The starting design is a 126-residue nanobody with no reliably predicted way of sitting on its target, a DUF1858 domain-containing protein from Thermotogota. All the structures and effects described here are computed, and none has been confirmed by experiment.

Target sequence: MLSELNENMTLKEIADLHPELYEILQHFGFNLNVGKMSSLKDACKKKGLNLPEVLKTLNRKVKELNQREKEIDEAIKKRKRDF

Starting nanobody: EVQLVESGGGVVQPGGSLRLSCAASGFTSDIYDDYWYRQAAGIERELIASISQVGGTKYVDSVKGRFTISRDNSENTMYLQMNSLRAEDTGLYYCARSTFVYDSSLGRFVIQEEYWGQGTLVTVSS

The predicted pose of the binder on its target:
């Protein structure tokens, strides 16, 4: 399961967790080729973005990815493939 | 054509190491879990390691601390690093992939298909 994201994580850390999180960062217009090591807080401040809204969007995706993982785990248990 | 192809098996002495590779090709799904199984002679195929679509890993107790599953999504390749090998680890090693698809009528992800490689032989012998 992915952990809830916070404002102190770098853009690199968030992007590396999952391709769909990388896509959200690109959608907000962050330059992931430069400033990748900036915290989400600092990057939002620099771009004039609303940090709480950006963080909420990212964590909504985290919840979605974790729910997907739970559904996959349940499907696998029905096939008796789990440990 | 959809394929999983294992490689890297061979003969090693007890205490040795091997790294198995599983190359995936032809897959259209972006959502999958990957697995390593092994089968010794006369025994059922045993699930030994898995890596989930979000990168979470699981291991059977007999290999924890000795084997490491990993995946390079950009290369469509999964790996099993096997250290501190024992005679008991001898067997045919298979990679497997389960693909998943969103079912809009159920409103959730479900298993789409399961795929298997042909296996690569690992022999641990003095």
């Amino acid at each position: 399961m992915l952990s809830e994201l916070n404002e102190n994580m770098t853009l690199k850390e968030i992007a590396d967790l999952h391709p769909e999180l990388y896509e959200i960062l690109q959608h907000f217009g962050f330059n992931l080729n430069v400033g990748k090591m900036s915290s989400l807080k600092d990057a939002c401040k620099k771009k004039g973005l609303n940090l709480p809204e950006v963080l909420k969007t990212l964590n909504r995706k985290v919840k979605e990815l974790n729910q997907r993982e739970k559904e996959i785990d349940e499907a696998i248990k029905k096939r008796k493939r789990d440990f | 054509e959809v394929q999983l192809v294992e490689s890297g098996g061979g003969v090693v002495q007890p205490g040795g190491s091997l790294r198995l590779s599983c190359a995936a090709s032809g897959f259209t799904s972006d959502i999958y879990d990957d697995y390593w199984y092994r089968q010794a002679a006369g025994i059922e195929r045993e699930l030994i390691a898995s890596i989930s679509q979000v990168g979470g890993t699981k291991y059977v107790d007999s290999v924890k601390g000795r084997f490491t599953i990993s995946r390079d999504n950009s290369e469509n390749t999964m790996y099993l690093q096997m250290n501190s090998l024992r005679a008991e680890d001898t067997g045919l090693y298979y990679c497997a992939r389960s693909t998943f698809v969103y079912d809009s009528s159920l409103g959730r992800f479900v298993i789409q298909e399961e795929y298997w490689g042909q296996g690569t032989l690992v022999t641990v012998s003095s």

Residues are numbered sequentially along each chain, without an antibody numbering scheme. Each variant is built on, and compared with, the best design so far, called the baseline.

Y35N+I111A, in the binder's CDR1 and CDR3 loops, leaves predicted binding about the same. Both mutations remove hydrophobic bulk, but the nanobody's placement is uncertain before and after, so there are no contacts to interpret. The baseline stays.

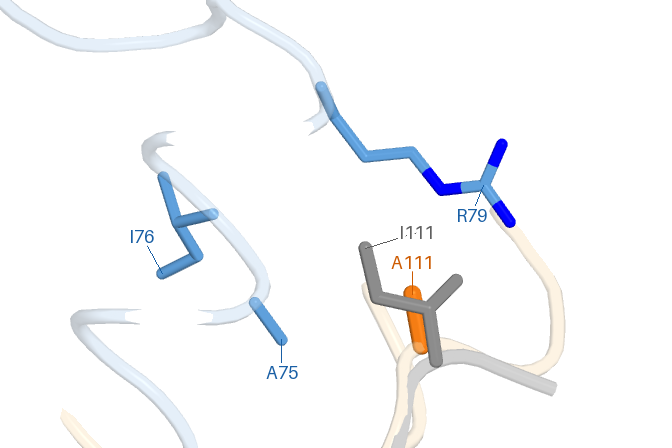
I111A near target A75, I76 and R79, with the old side chain gray, the new one orange and target residues blue. Only one of the repeated predictions is pictured each time, with dashes for its possible hydrogen bonds; some don't hold up in repeat predictions, and the text doesn't count them.

Q53M, in CDR2, is a poorer predicted binder. A polar amide gives way to a nonpolar thioether, though without a dependable pose the loss cannot be traced to a contact.

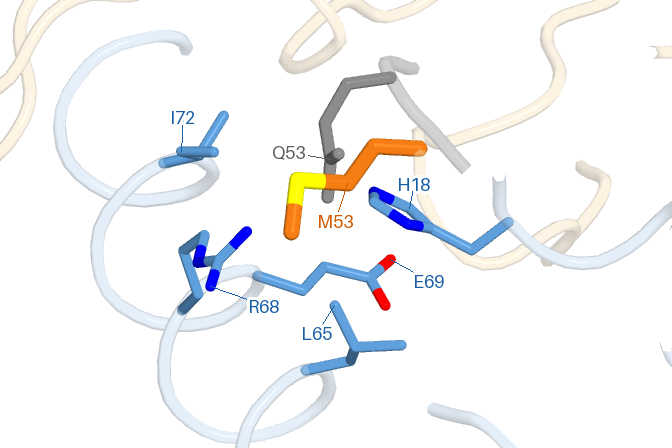
Q53M with target H18, L65, R68, E69 and I72.

S98E+I111D brings a predicted loss. It adds two negative charges to CDR3, one replacing a hydrophobic side chain. The placement is still too uncertain to explain the result, and neither mutation can be singled out.

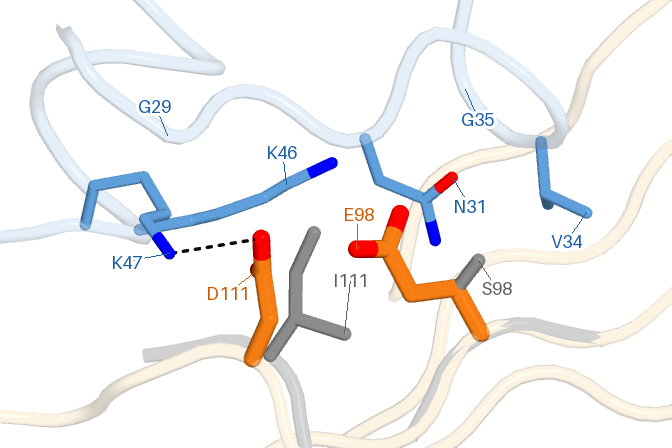
S98E+I111D, with the old binder laid onto the new pose, near target N31, V34, K46 and K47.

D33R, in CDR1, gives a large predicted gain. The nanobody now has a defined pose, in which R33 forms salt bridges with target E69 and D73 and rests against target I76. These residues lie on successive turns of a helix and present an acidic patch with a hydrophobic edge. Aspartate would probably be repelled there, whereas arginine offers a positive tip for the acids and a long stem for packing. D33R enters the baseline.

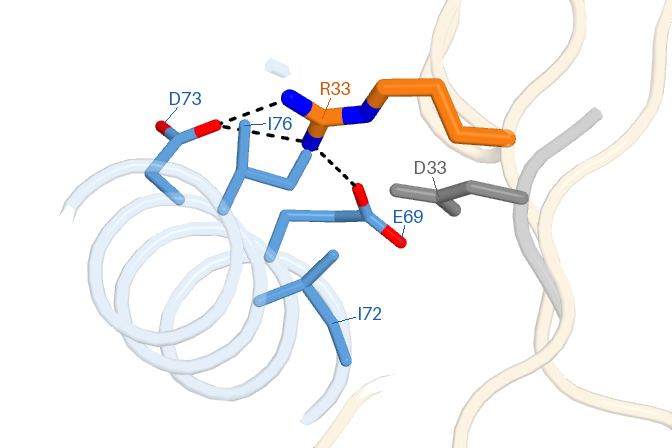
D33R with target E69, I72, D73 and I76.

With G56S, in CDR2, the prediction is essentially unchanged. Glycine only grazes target M1, while serine makes a hydrogen bond to its backbone. A bond to a chain end, often mobile and exposed to water, may be worth little. The baseline keeps its glycine.

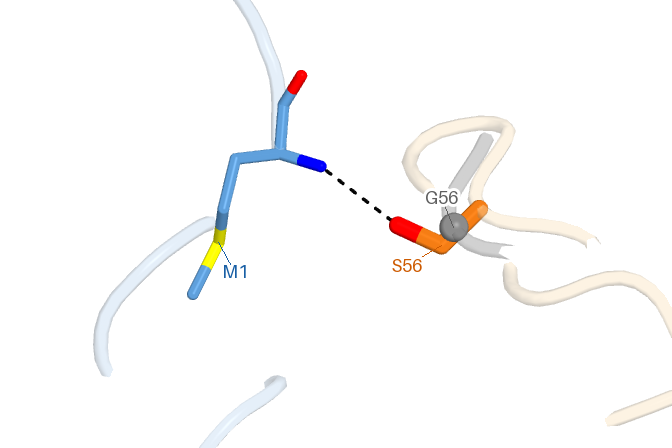
G56S beside target M1.

V101Y, in CDR3, yields neither a predicted gain nor a loss. Neither side chain keeps steady contact with the target, so the added ring seems to have nothing to work with. A hydrogen bond appears between binder S52 and target E69, without evident benefit.

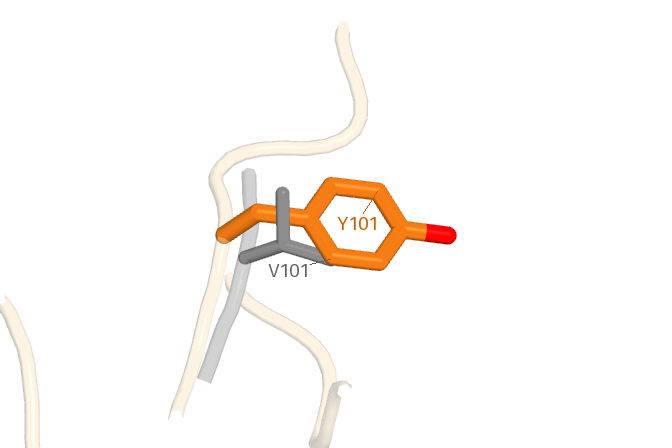
V101Y, with no target residue close enough to draw.

F100W, one position earlier in CDR3, is about as good a predicted binder as the baseline. Both rings lie against target I72, A75 and I76, a hydrophobic strip on the helix. The larger ring reaches no new partner, and binder I31 and R108 lose their packing against target I72 and K78, respectively. Phenylalanine stays.

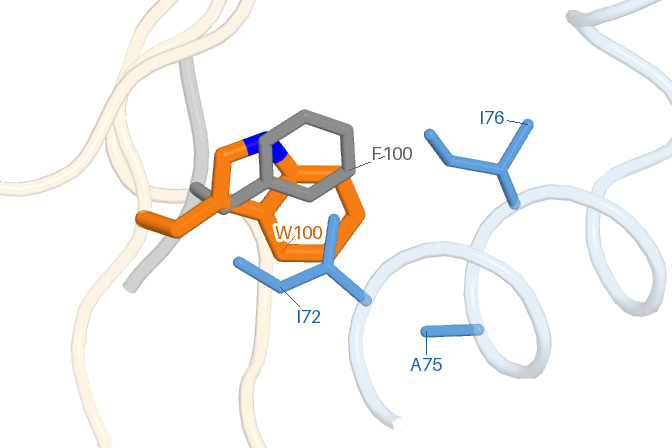
F100W with target I72, A75 and I76.

V54A, in CDR2, produces a predicted loss. Valine nestles among target M1, L2, L65 and E69, whereas alanine reaches only L2 and E69. Removing two methyl groups probably leaves this largely hydrophobic spot underfilled. Binder S52 gains a hydrogen bond to target E69, and binder Q53 settles against target H18, but these do not compensate.

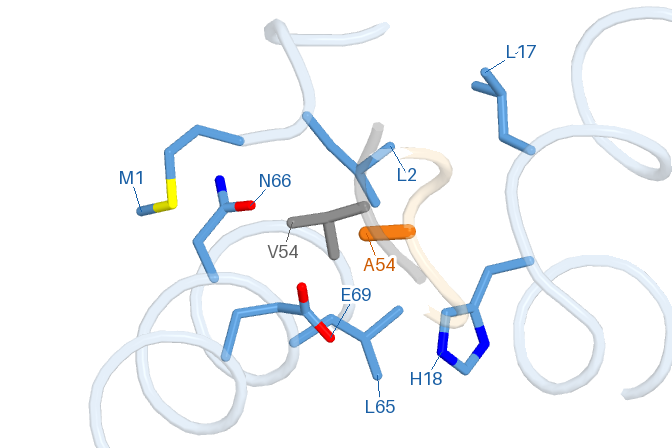
V54A among target M1, L2, H18, L65 and E69.

R33W makes a poorer predicted binder. Tryptophan lies against target I72, D73 and I76 but cannot form arginine's salt bridges with E69 and D73. Other contacts shift too: binder K58 pairs with target D73, while binder I31 and F100 lose some packing. Since arginine beats both aspartate and tryptophan, positive charge appears to matter more here than bulk alone.

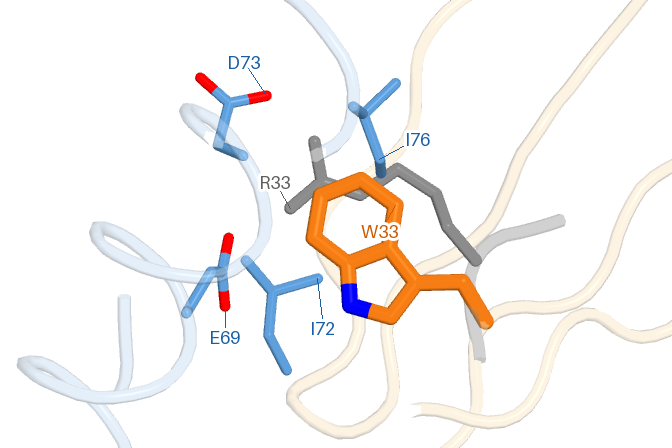
R33W with target E69, I72, D73 and I76.

I31V+R108K, conservative mutations in CDR1 and CDR3, leaves predicted binding level. The shorter V31 keeps target R68 but loses I72. K108 trades packing against target K78 for packing against E71, while its positive charge remains near that of K78. Elsewhere, binder F109 gains a backbone hydrogen bond to target E71, and binder N73 loses its bond to the backbone of target D16. These and other shifts may cancel out, and neither mutation is kept.

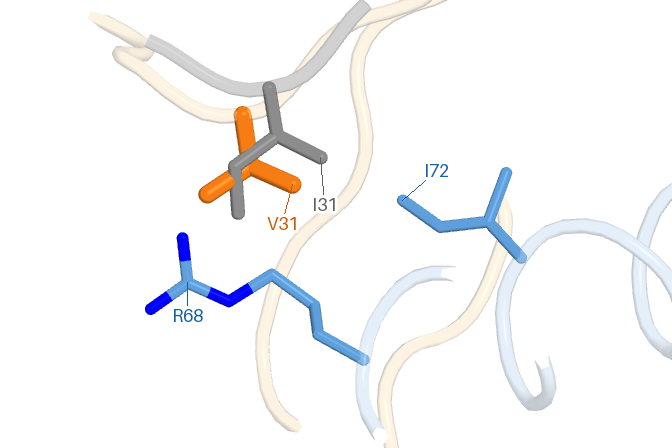
I31V with target R68 and I72.

V110G, in CDR3, makes no appreciable difference to the prediction. Valine and glycine both merely brush target A75, which suggests that this side chain contributes little.

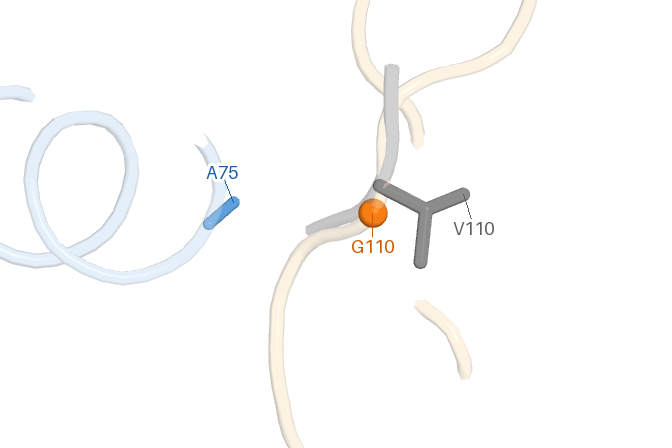
V110G beside target A75.

S52L, in CDR2, causes a large predicted loss. Serine makes only light contact with target E69, whereas leucine presses against it, and binder F109 loses its packing on target I72. A likely reading is that leucine crowds the site and covers a carboxylate without offering it a polar partner. More contact need not mean a better interface.

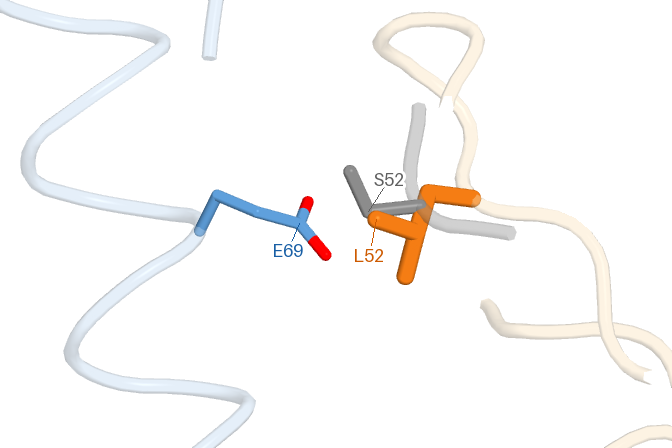
S52L beside target E69.

I31V+F100M is a poorer predicted binder. This time V31 retains both target R68 and I72, while M100 keeps target I72 and I76 but loses A75. Nearby, binder R108 and F109 lose packing as I111 gains some. Because I31V was tolerated in another pairing and F100W was neutral, the missing aromatic ring is the likelier cause, although no variant isolates it.

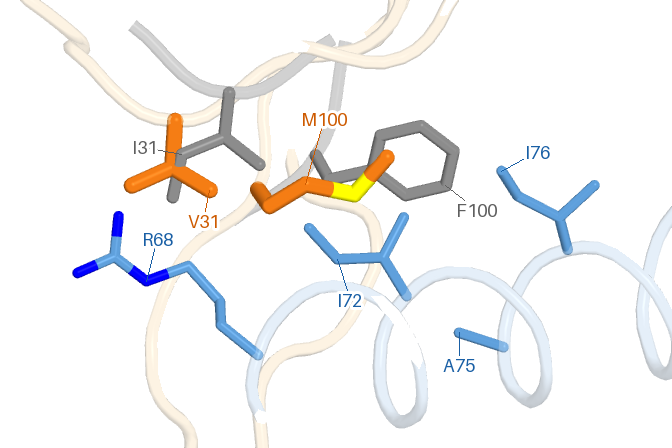
I31V+F100M with target R68, I72, A75 and I76.

S52R results in a predicted loss. Arginine lies against target E69, which serine only skims, and even adds a salt bridge to target D73. Meanwhile, binder N73 loses its hydrogen bond to the backbone of target D16. Taken with S52L, this suggests that the position has little room for a large side chain, with favorable charge perhaps softening the penalty.

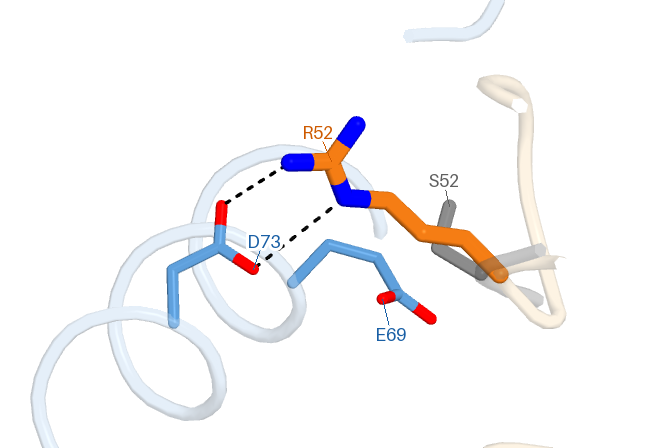
S52R with target E69 and D73.

Q53E is a better predicted binder. Glutamine makes only glancing contact with target L17, H18 and E69. Glutamate, nearly the same shape, packs against and hydrogen-bonds to target H18 and forms a salt bridge with target R68, while binder S52 gains a hydrogen bond to target E69. These interactions apparently outweigh the like charge of nearby target E20. Methionine, tried on the starting design, could not supply such a salt bridge. Q53E joins D33R in the baseline.

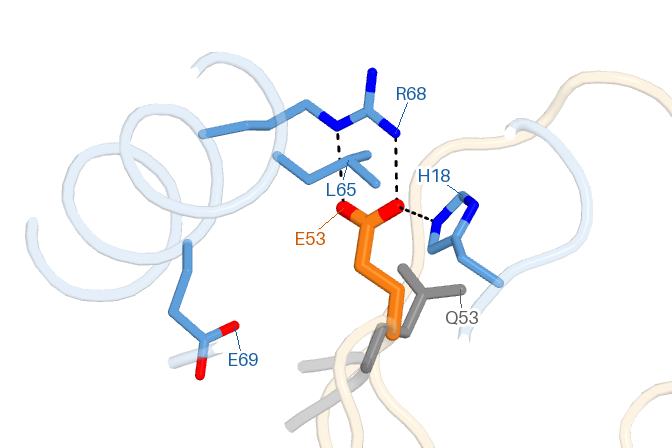
Q53E with target H18, L65, R68 and E69.

For Y35I, in CDR1, the predicted loss is large. Tyrosine only just reaches target I76, and isoleucine has no steady partner, so direct contacts explain little. However, binder L47, K58 and V60 all lose their packing against F83, the target's last residue, and new contacts from binder R33 and K58 do not make up for it. Tyrosine may help shape the surface that receives F83. Its earlier replacement in Y35N+I111A was neutral, but that design had no settled pose to disturb.

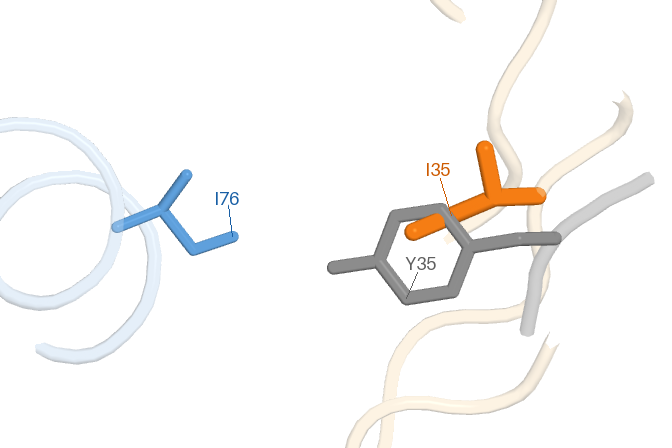
Y35I near target I76.

Y32P+G56S, in CDR1 and CDR2, delivers a predicted gain. Binder position 32 has no steady target contact as either residue, though proline could act by restricting the loop's shape. Where glycine only grazes target E69, S56 hydrogen-bonds to both E69 and the backbone of target M1. Binder I31 and F100 give up packing on target I72 and A75, respectively. G56S alone was neutral on an earlier baseline, where it lacked the E69 bond, so the gain could come from that bond, the proline or both. The pair is carried forward.

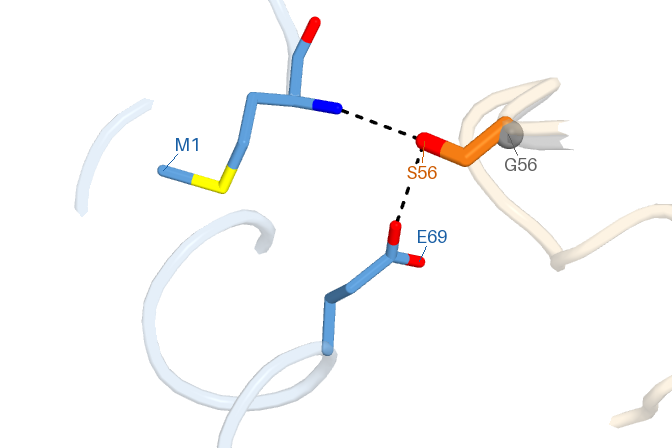
G56S with target M1 and E69.

The best design overall is Y32P+D33R+Q53E+G56S, a far better predicted binder than the start, with a confidently modelled interface.

Final nanobody: EVQLVESGGGVVQPGGSLRLSCAASGFTSDIPRDYWYRQAAGIERELIASISEVGSTKYVDSVKGRFTISRDNSENTMYLQMNSLRAEDTGLYYCARSTFVYDSSLGRFVIQEEYWGQGTLVTVSS

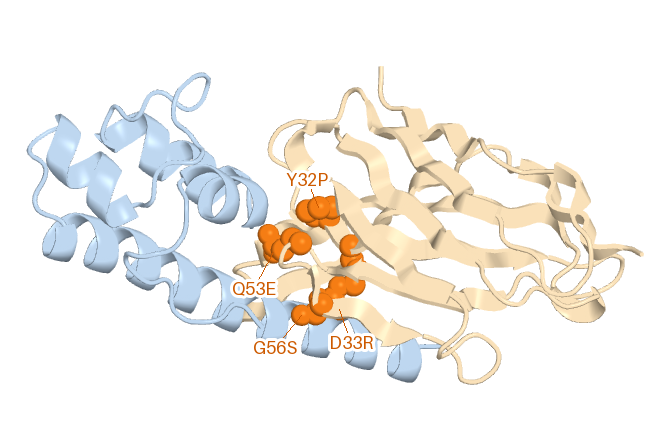
The whole final complex, with the target pale blue, the binder pale orange and side chains that differ from the start as orange spheres.

Against this target, the predictions favor a binder that matches charge locally along the helical stretch from L65 to R79. The clearest preference is for arginine at binder position 33, facing target E69 and D73, followed by glutamate at 53, facing target H18 and R68. Around target E69, small polar side chains fit well, with serines at binder positions 52 and 56 supplying hydrogen bonds. Between them, position 54 appears to need valine's hydrophobic bulk to fill the space by target L2 and L65.

CDR3 covers the helix further along. An aromatic ring at binder position 100 suits target I72 and I76. Binder F109 lies against target R68, E71 and I72, and binder E114 pairs with target R79, although neither position was varied. The predictions argue against aspartate or tryptophan at binder position 33, large side chains at 52, methionine at 53 and shrinking 54. They also favor keeping binder Y35, even though it hardly contacts the target itself.